The starting design is a 75-residue minibinder that lays its first strand alongside a strand of its target, the FeoA domain protein from Corynebacterium, with a helix resting on the adjoining surface.

Target sequence: MPHSDQMLTSVSIGQRCVLADINTEKLNEATRRRLAELGFRPGITVTITQKINSGGRVVKIGSTRYAIDGPTARQLHVNPIPA

Starting binder sequence: QNKEVFEFVLFPSNPEAWVEAFADLLREFKDDEETYQALKQAIAKELAKNGEIARIFMKQYPEFKPFFEEILRKQ

Computed backbone of the complex, before any changes:
């Protein structure tokens, strides 16, 4: 398989990743705006720290944790960073 | 000094999922005081934005009602 990005929801707890793409076609405008306000854009590094019910995830960037629900998390595509 | 910060990115059309996430996270971090305080502040902010979410949370998880009533009244 030549490509490596995957949904945020498919990545193991503790994994560092780079955000590769946001599938904005599947997100409403309010959600897209919120992600942009919080600095989510391709190229940022995030660490998955917790799972929450319904496919949601908590990620950490610096000292800030972001709780992201399942529908939104499935639209964030990431590349795992090798150890 | 509490340096931990929480923010929520929630899907607007699913209030039960918001409430479930709040409860799950409060339980997860109950013994991590700095993270727990950051989490309470973030949840209080979301509840202040949307009274329907606040009502559902207090109804489904009454054990958290005293804490959130205290936060929403402001000290």
């Amino acid at each position: 398989m030549p490509h490596s990005d995957q949904m945020l929801t498919s990545v193991s707890i503790g994994q560092r990743c780079v955000l590769a793409d946001i599938n904005t076609e599947k997100l409403n405008e309010a959600t897209r705006r919120r992600l942009a306000e919080l600095g989510f854009r391709p190229g940022i590094t995030v660490t998955i720290t917790q799972k929450i019910n319904s496919g949601g995830r908590v990620v950490k960037i610096g000292s800030t944790r972001y709780a992201i629900d399942g529908p939104t998390a499935r639209q964030l595509h990431v590349n795992p960073i090798p150890a | 000094q509490n340096k931990e910060v929480f923010e929520f990115v929630l899907f607007p059309s699913n209030p039960e999922a918001w409430v479930e996430a709040f409860a799950d996270l409060l339980r997860e971090f109950k013994d991590d005081e700095e993270t727990y305080q950051a989490l309470k502040q973030a949840i209080a902010k979301e509840l202040a934005k949307n009274g329907e979410i606040a009502r559902i949370f207090m109804k489904q998880y009454p054990e958290f009602k005293p804490f959130f009533e205290e936060i929403l009244r402001k000290q």

Binder Val5, Glu7 and Val9 pair through backbone hydrogen bonds with the target segment from Ser63 to Asp69. Binder Glu4 and Glu7 form salt bridges with target Arg65 and Arg34, respectively, and the binder's first helix meets target Gln50, Ile52 and Asn53.

All structures are computed, and every effect on binding comes from a calculated interface score rather than an experiment. Each round makes replacements in the best binder so far, called the reference, and they are carried forward only if the variant ranks higher.

Round 1 introduces V9I/A21F, and predicted binding is improved. Binder Val9 lies against target Leu35 and Ile68; the larger Ile9 keeps these contacts and the strand pairing while also reaching target Leu38, Phe40 and Tyr66. In the first helix, Ala21 only grazes target Ile52, whereas Phe21 spreads over Ile52, Ala67, Ile68 and Asp69. Fuller burial of nonpolar surface plausibly explains the gain, though neither replacement is isolated. This variant becomes the reference.

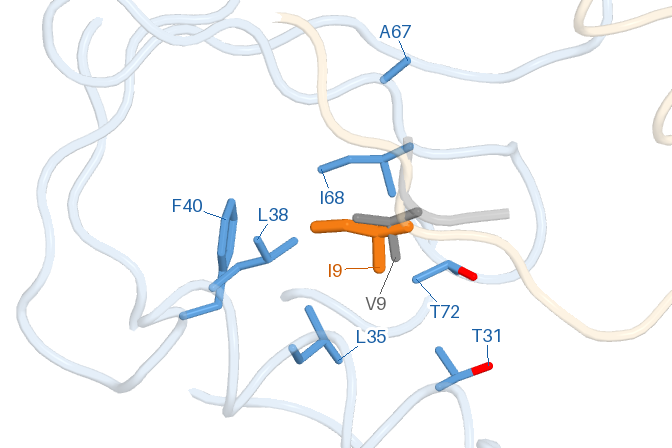
Close-up of V9I with target residues including Leu35, Leu38, Phe40 and Ile68; in the close-ups, the old side chain is gray, the new one orange and the target's residues blue. Only one of the repeated predictions is pictured each time, with dashes for its possible hydrogen bonds; the discussion ignores those that don't recur across predictions.

In round 2, V5K/F11G/D24E outperforms the reference in silico. Binder Lys5 touches target Thr64 as valine does, and its backbone bonds to target Ser63 as well as Arg65. In the loop after the strand, Gly11 gives up the phenylalanine's contacts with target Leu27 and Pro71 but retains backbone hydrogen bonds to Asp69 and Thr72. Helical Glu24 preserves the aspartate's interactions with target Ile52 and Ser54 and rests more closely against the latter. The ring at position 11 thus seems dispensable, and all three replacements are kept.

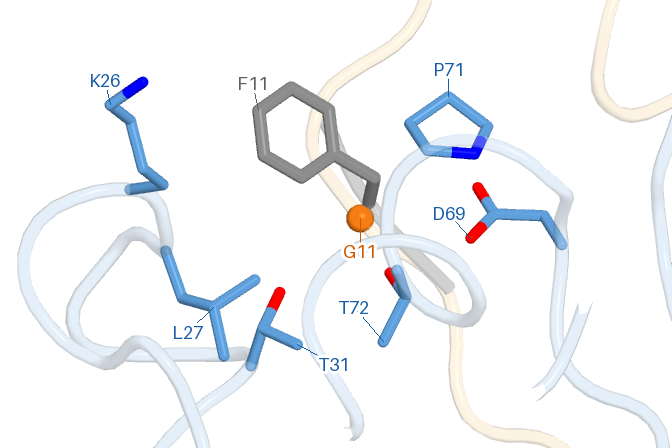
Close-up of F11G with target Leu27, Asp69, Pro71 and Thr72.

Round 3 tests F21N/E28T, which ranks higher and becomes the reference. Binder Asn21 keeps only target Ile52 from the broad footprint of Phe21, but hydrogen-bonds to both the side chain and backbone of target Asn53. Thr28, in the same helix, retains the glutamate's contact with target Gln50 and leaves Ile52. The binder's loop also gains contacts, Pro12 with target Pro71 and Ser13 with target Asp69. A compact amide may suit this partly polar site better than a ring, although Thr28 could contribute.

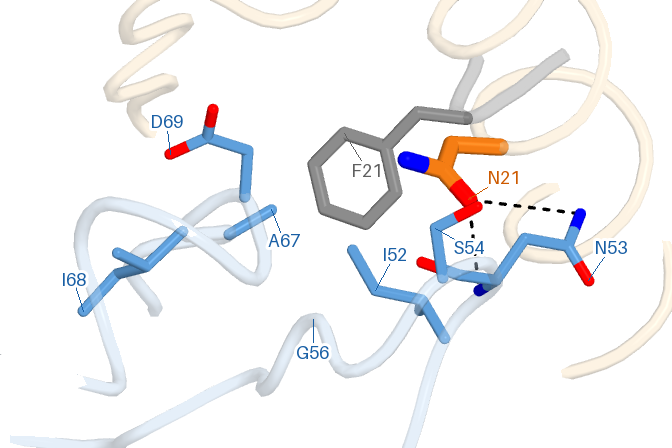
Close-up of F21N with target Ile52, Asn53, Ala67 and Asp69.

With L10N/E20K in round 4, predicted binding is reduced. Binder position 10, in the loop, is marginal to the interface as either leucine or asparagine. In the helix, Lys20 leans on target Asn53, which Glu20 only brushes. Binder Ser13, however, loses its hydrogen bonds to target Asp69, so the cost may come indirectly from a disturbed loop. The round 3 design remains the reference.

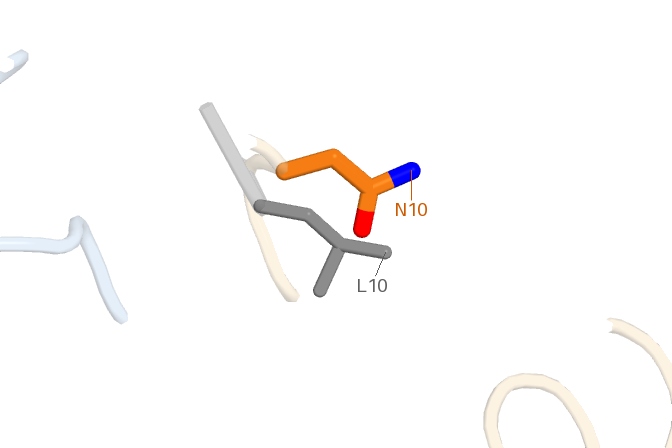
Close-up of L10N, with no target residue near enough to be drawn.

Round 5 combines F29Y/E34R/T35I and leaves predicted binding essentially unchanged. At the end of the binder's first helix, Tyr29 adds a hydrogen bond to target Gln50 but loses the phenylalanine's contact with target Arg65. In the second helix, Ile35 still touches that arginine but cannot hydrogen-bond to it as threonine does, and position 34 makes no lasting contact either way. Gains and losses may cancel, and nothing is carried forward.

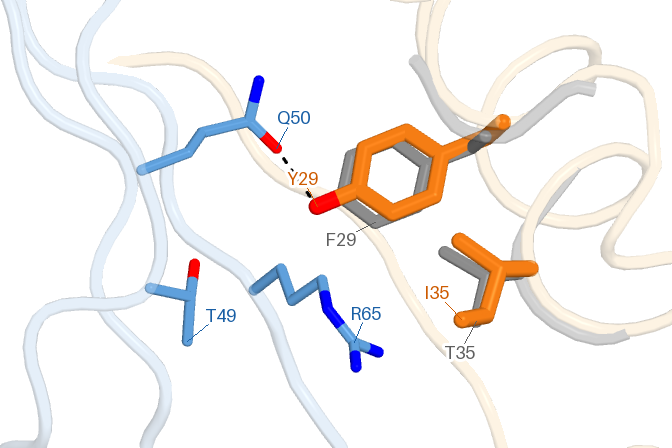
Close-up of F29Y and T35I with target Thr49, Gln50 and Arg65.

In round 6, E7Y/F22I/L25T is far inferior by the score. Binder Tyr7 maintains its strand pairing and covers target Leu38, Thr64 and Tyr66, but the glutamate's salt bridge to target Arg34 is gone. Thr25 scarcely reaches target Ile52, against which Leu25 sits, while position 22 has no stable target contact before or after. Binder Lys3 and Lys5 also lose backbone bonds to target Ser63. Lost charge pairing and thinner helix packing probably both matter.

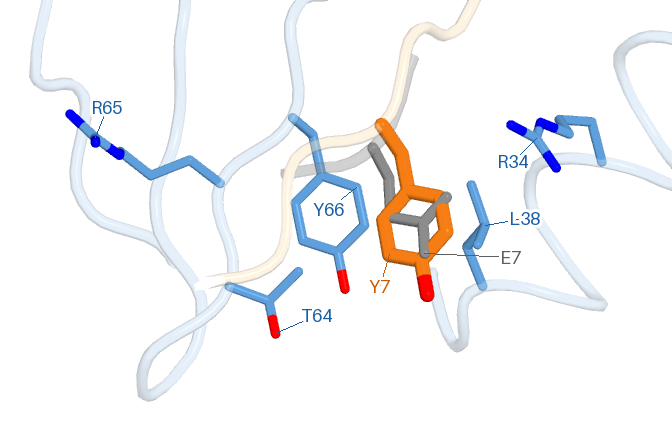
Close-up of E7Y with target Arg34, Leu38, Thr64 and Tyr66.

The round 7 pair, P12G/N21F, is predicted to impair binding. Binder Gly12 trades the proline's contact with target Pro71 for a backbone bond to target Asp69, which Ser13 releases. Phe21 again covers target Ala67, Ile68 and Asp69, at the expense of the hydrogen bonds to Asn53. Either those missing bonds or a more flexible loop could be responsible.

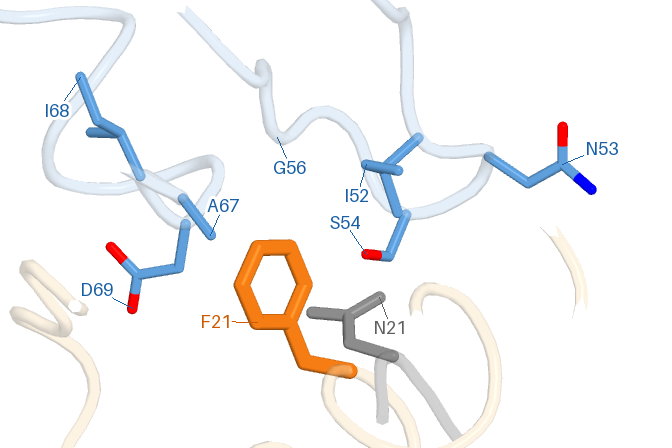
Close-up of N21F with target Ile52, Asn53, Ala67 and Asp69.

Round 8 applies N21F/T35I, and the variant ranks lower. Both replacements exchange hydrogen bonds for nonpolar contact, at target Asn53 for binder position 21 and at target Arg65 for position 35. Binder Pro12 also separates from target Pro71. Because T35I belongs to the neutral combination of round 5, Phe21 is the likelier cause.

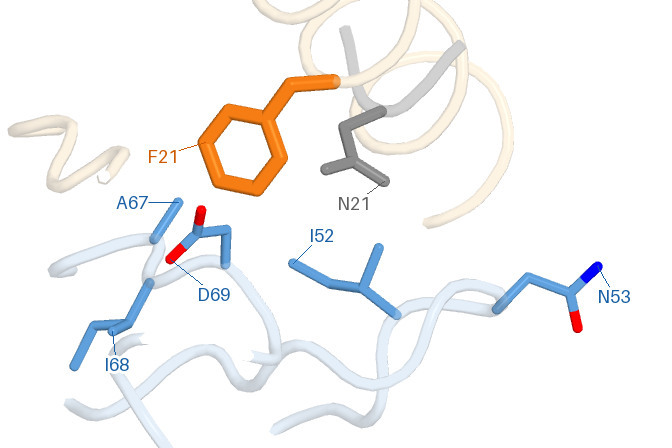
Close-up of N21F with target Ile52, Asn53, Ile68 and Asp69.

N21F/Y61H, in round 9, underperforms in silico. Binder position 61 lies in a loop and makes no sustained target contact as tyrosine or histidine. Phe21 forfeits the bonds to target Asn53, and binder Pro12 again leaves target Pro71. This points to position 21, where a broader footprint apparently fails to repay the lost polar pairing, although an indirect effect of His61 cannot be excluded.

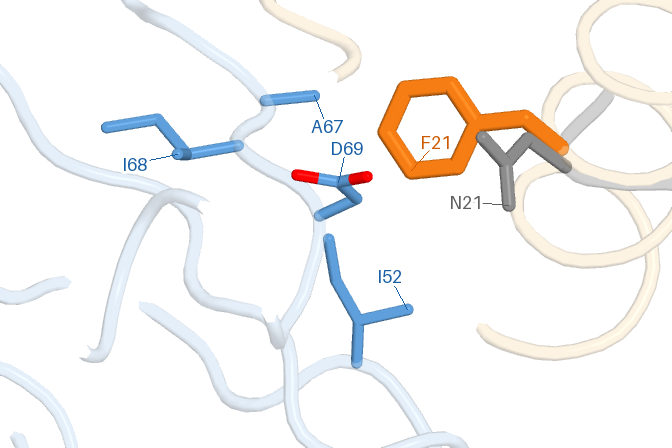
Close-up of N21F, with the old binder laid onto the new pose, and target Ile52, Ala67, Ile68 and Asp69.

For E7F/S13N in round 10, predicted binding is reduced. Like tyrosine, binder Phe7 lies across target Leu38, Thr64 and Tyr66 and has no charge to offer target Arg34. In the loop, Asn13 makes none of the serine's contacts with target Asp69. Each replacement removes a polar anchor, and their shares of the loss cannot be separated.

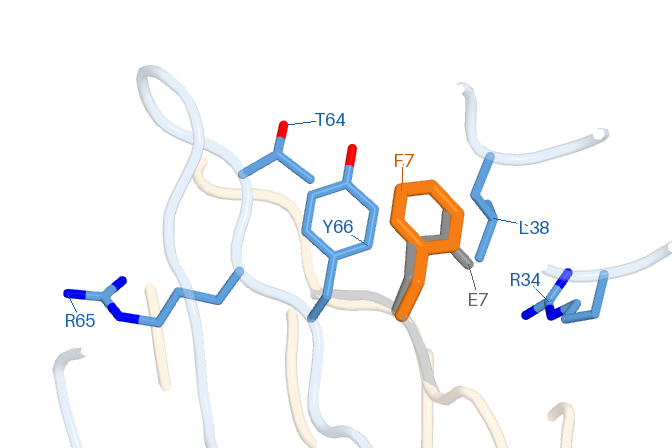
Close-up of E7F with target Arg34, Leu38, Thr64 and Tyr66.

Round 11 brings N21F/L25T, which is inferior to the reference by the score. Binder Thr25 manages to touch target Ile52 here, as leucine does, but Phe21 cannot reproduce the asparagine's bonds to target Asn53. Binder Lys3 and Lys5 lose their backbone bonds to target Ser63, suggesting that changes in the helix can loosen the start of the strand.

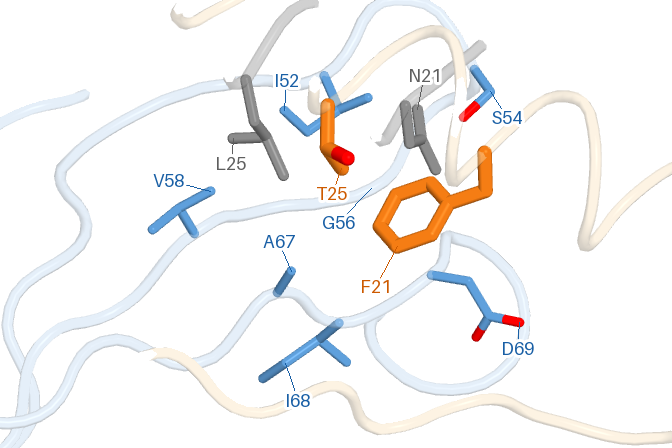
Close-up of N21F and L25T with target Ile52, Val58, Ala67 and Asp69.

In round 12, F6L/E20D ranks far lower. On the binder's strand, Leu6 contacts target Arg65 as Phe6 does, and in the helix the shorter Asp20 loses only a faint contact with target Asn53. These direct changes do not explain so large a drop. Elsewhere, binder Phe29 parts from target Arg65 and the backbone bonds to target Ser63 disappear, so the ring at position 6 may help organize this corner.

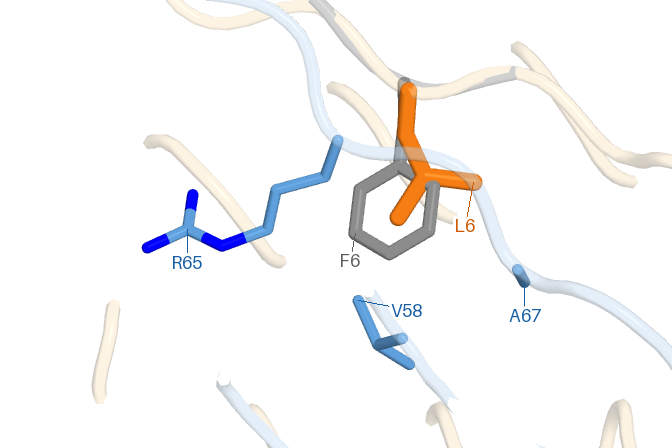
Close-up of F6L with target Val58, Arg65 and Ala67.

Round 13 introduces E7Q/L10F and is predicted to impair binding. Binder Gln7 preserves the glutamate's shape and packing, but meets target Arg34 with a neutral hydrogen bond in place of a salt bridge. Phe10 reaches target Ala67 and Asp69 more fully than leucine, while binder Pro12 loses target Pro71 and Ser13 loses its backbone bond to Asp69. With rounds 6 and 10, this suggests that the charge at position 7 matters, although the loop shifts too.

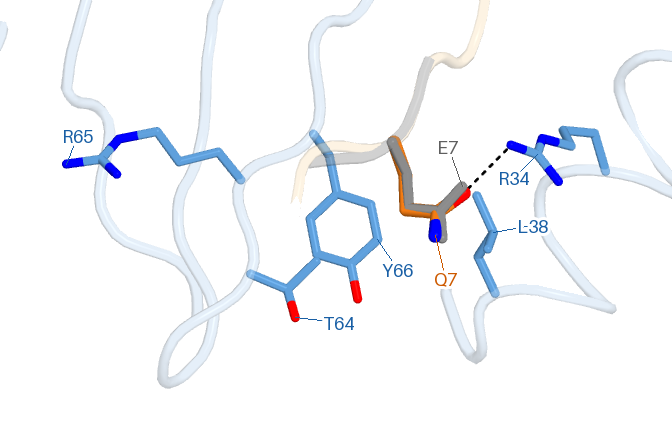
Close-up of E7Q with target Arg34, Leu38 and Tyr66.

The G11L/E20A variant of round 14 underperforms in silico. Binder Leu11 settles against target Asp69 and Pro71, and bonds to Asp69 through its backbone, where Gly11 makes only slight contact in the reference. Position 20 stays at the fringe of target Asn53. Binder Pro12 loses target Pro71 and Ser13 its hydrogen bonds to Asp69, so a side chain at position 11 may displace more useful neighbours.

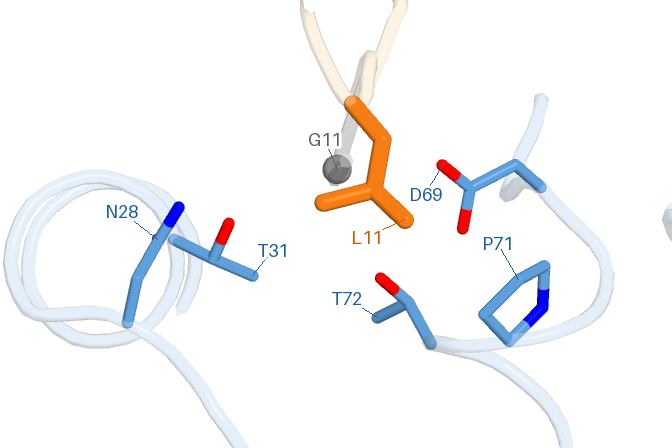
Close-up of G11L with target Thr31, Asp69, Pro71 and Thr72.

Predicted binding is reduced by E4A/F6H in round 15. Just ahead of the binder's strand, Ala4 cannot form the glutamate's salt bridge to target Arg65 and merely skims target Ser63. His6 still lies against that arginine, though with a smaller, more polar ring than phenylalanine. With no other contacts changing, the missing salt bridge is the simplest explanation, but His6 may share responsibility.

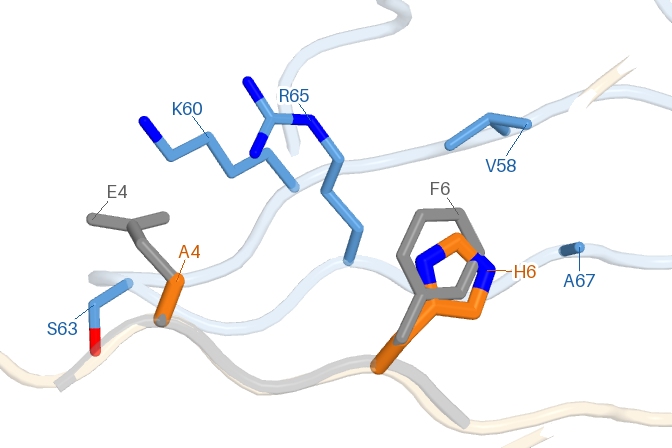
Close-up of F6H and E4A with target Val58, Ser63 and Arg65.

Round 16 pairs N21F/M58F, and the result ranks below the reference. Binder position 58, in the third helix, has no persistent target contact with either side chain. Phe21 once more replaces the bonds to target Asn53 with nonpolar packing, and a new salt bridge from binder Glu4 to target Lys60 evidently does not compensate. The resemblance to round 9 strengthens the case for asparagine.

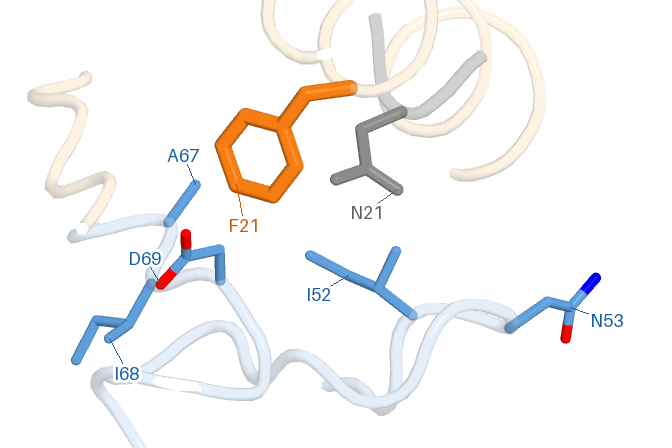
Close-up of N21F with target Ile52, Asn53, Ala67 and Ile68.

In round 17, E4P/N21H is predicted to impair binding severely. Binder Pro4 abolishes the salt bridge to target Arg65 and restricts the backbone, and neighbouring Lys3 loses its bond to target Ser63. His21 abandons target Ile52 and Asn53 for Ala67 and Asp69, hydrogen-bonding to the Ala67 backbone. Polarity alone therefore seems insufficient at position 21, although Pro4 may account for much of the drop.

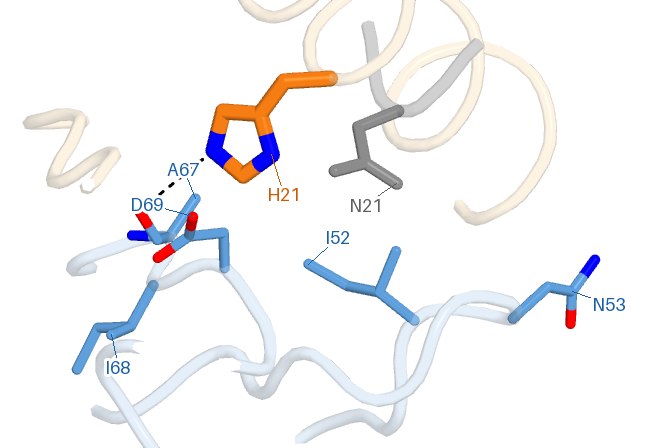
Close-up of N21H with target Ile52, Asn53, Ala67 and Asp69.

Round 18 tests N21F/T35I/A48L, which is inferior by the score. As in round 8, binder Phe21 and Ile35 give up hydrogen bonds to target Asn53 and Arg65, respectively. Position 48, in the binder's second helix, makes no regular target contact as alanine or leucine. The same polar losses probably underlie the result.

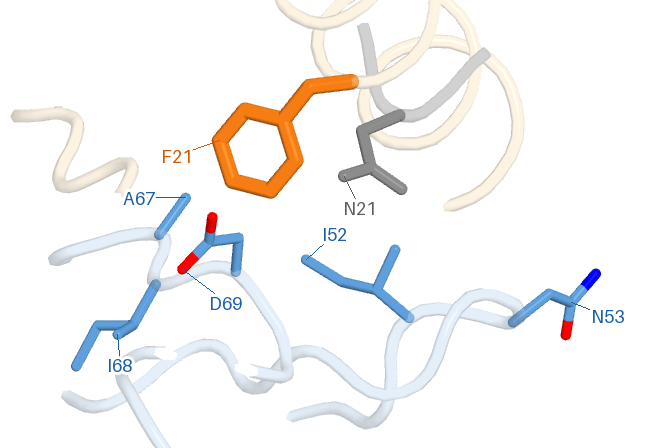
Close-up of N21F with target Ile52, Asn53, Ala67 and Asp69.

With E4S/L25M in round 19, predicted binding is sharply reduced. Binder Ser4 only brushes target Ser63 and Arg65 and provides no salt bridge. Met25 keeps the leucine's contact with target Ile52 and extends to Ala67. The lost charge fits the other results at position 4, but the contacts alone do not account for the size of the fall.

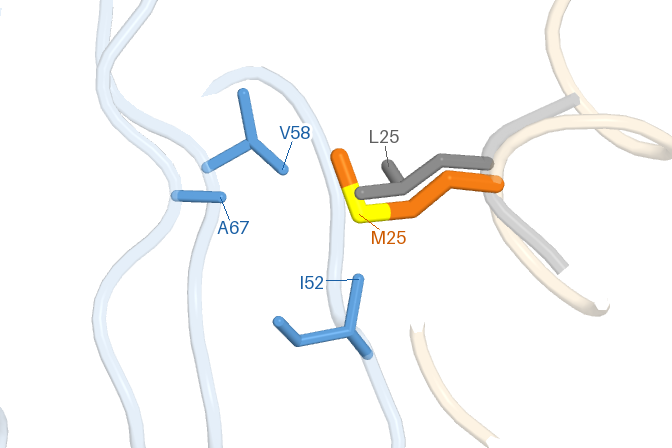
Close-up of L25M with target Ile52, Val58 and Ala67.

The best design overall is that of round 3, carrying V5K/V9I/F11G/A21N/D24E/E28T. It ranks far above the starting design, and its interface is predicted with confidence.

Final binder sequence: QNKEKFEFILGPSNPEAWVENFAELLRTFKDDEETYQALKQAIAKELAKNGEIARIFMKQYPEFKPFFEEILRKQ

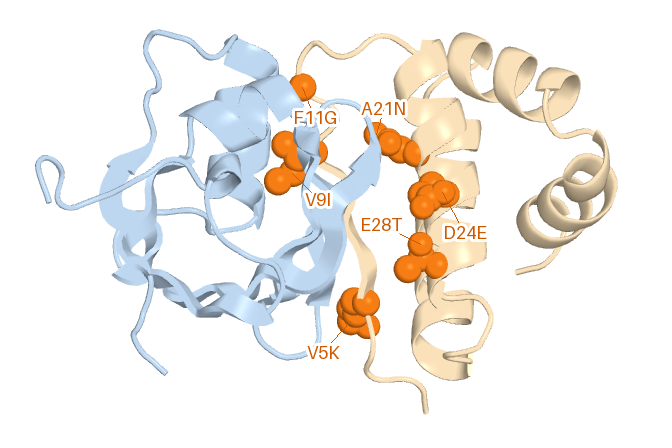
The whole final complex, with the target pale blue, the binder pale orange and the side chains that differ from the start as orange spheres.

Because every round combines replacements, preferences at single positions remain inferences. The predictions favor a binder strand paired with target Ser63 to Asp69, with glutamates at binder positions 4 and 7 facing target Arg65 and Arg34. They also favor phenylalanine at position 6 against target Arg65, and isoleucine at position 9 in the hydrophobic patch of target Leu35, Leu38, Phe40 and Ile68. In the following loop, Gly11, Pro12 and Ser13 are preferred, the proline meeting target Pro71 and the serine bonding to target Asp69.

On the binder's first helix, Trp18, which no round alters, covers target Ile52, Ala67, Ile68 and Asp69 in the final model, perhaps making a ring at position 21 redundant. The predictions favor asparagine there for target Asn53, along with leucine at position 25 against target Ile52, while binder Thr28 and Phe29 meet target Gln50. They argue against neutralizing either strand-region glutamate, adding bulk to the loop, or trading the hydrogen bonds of Asn21 for a larger nonpolar footprint.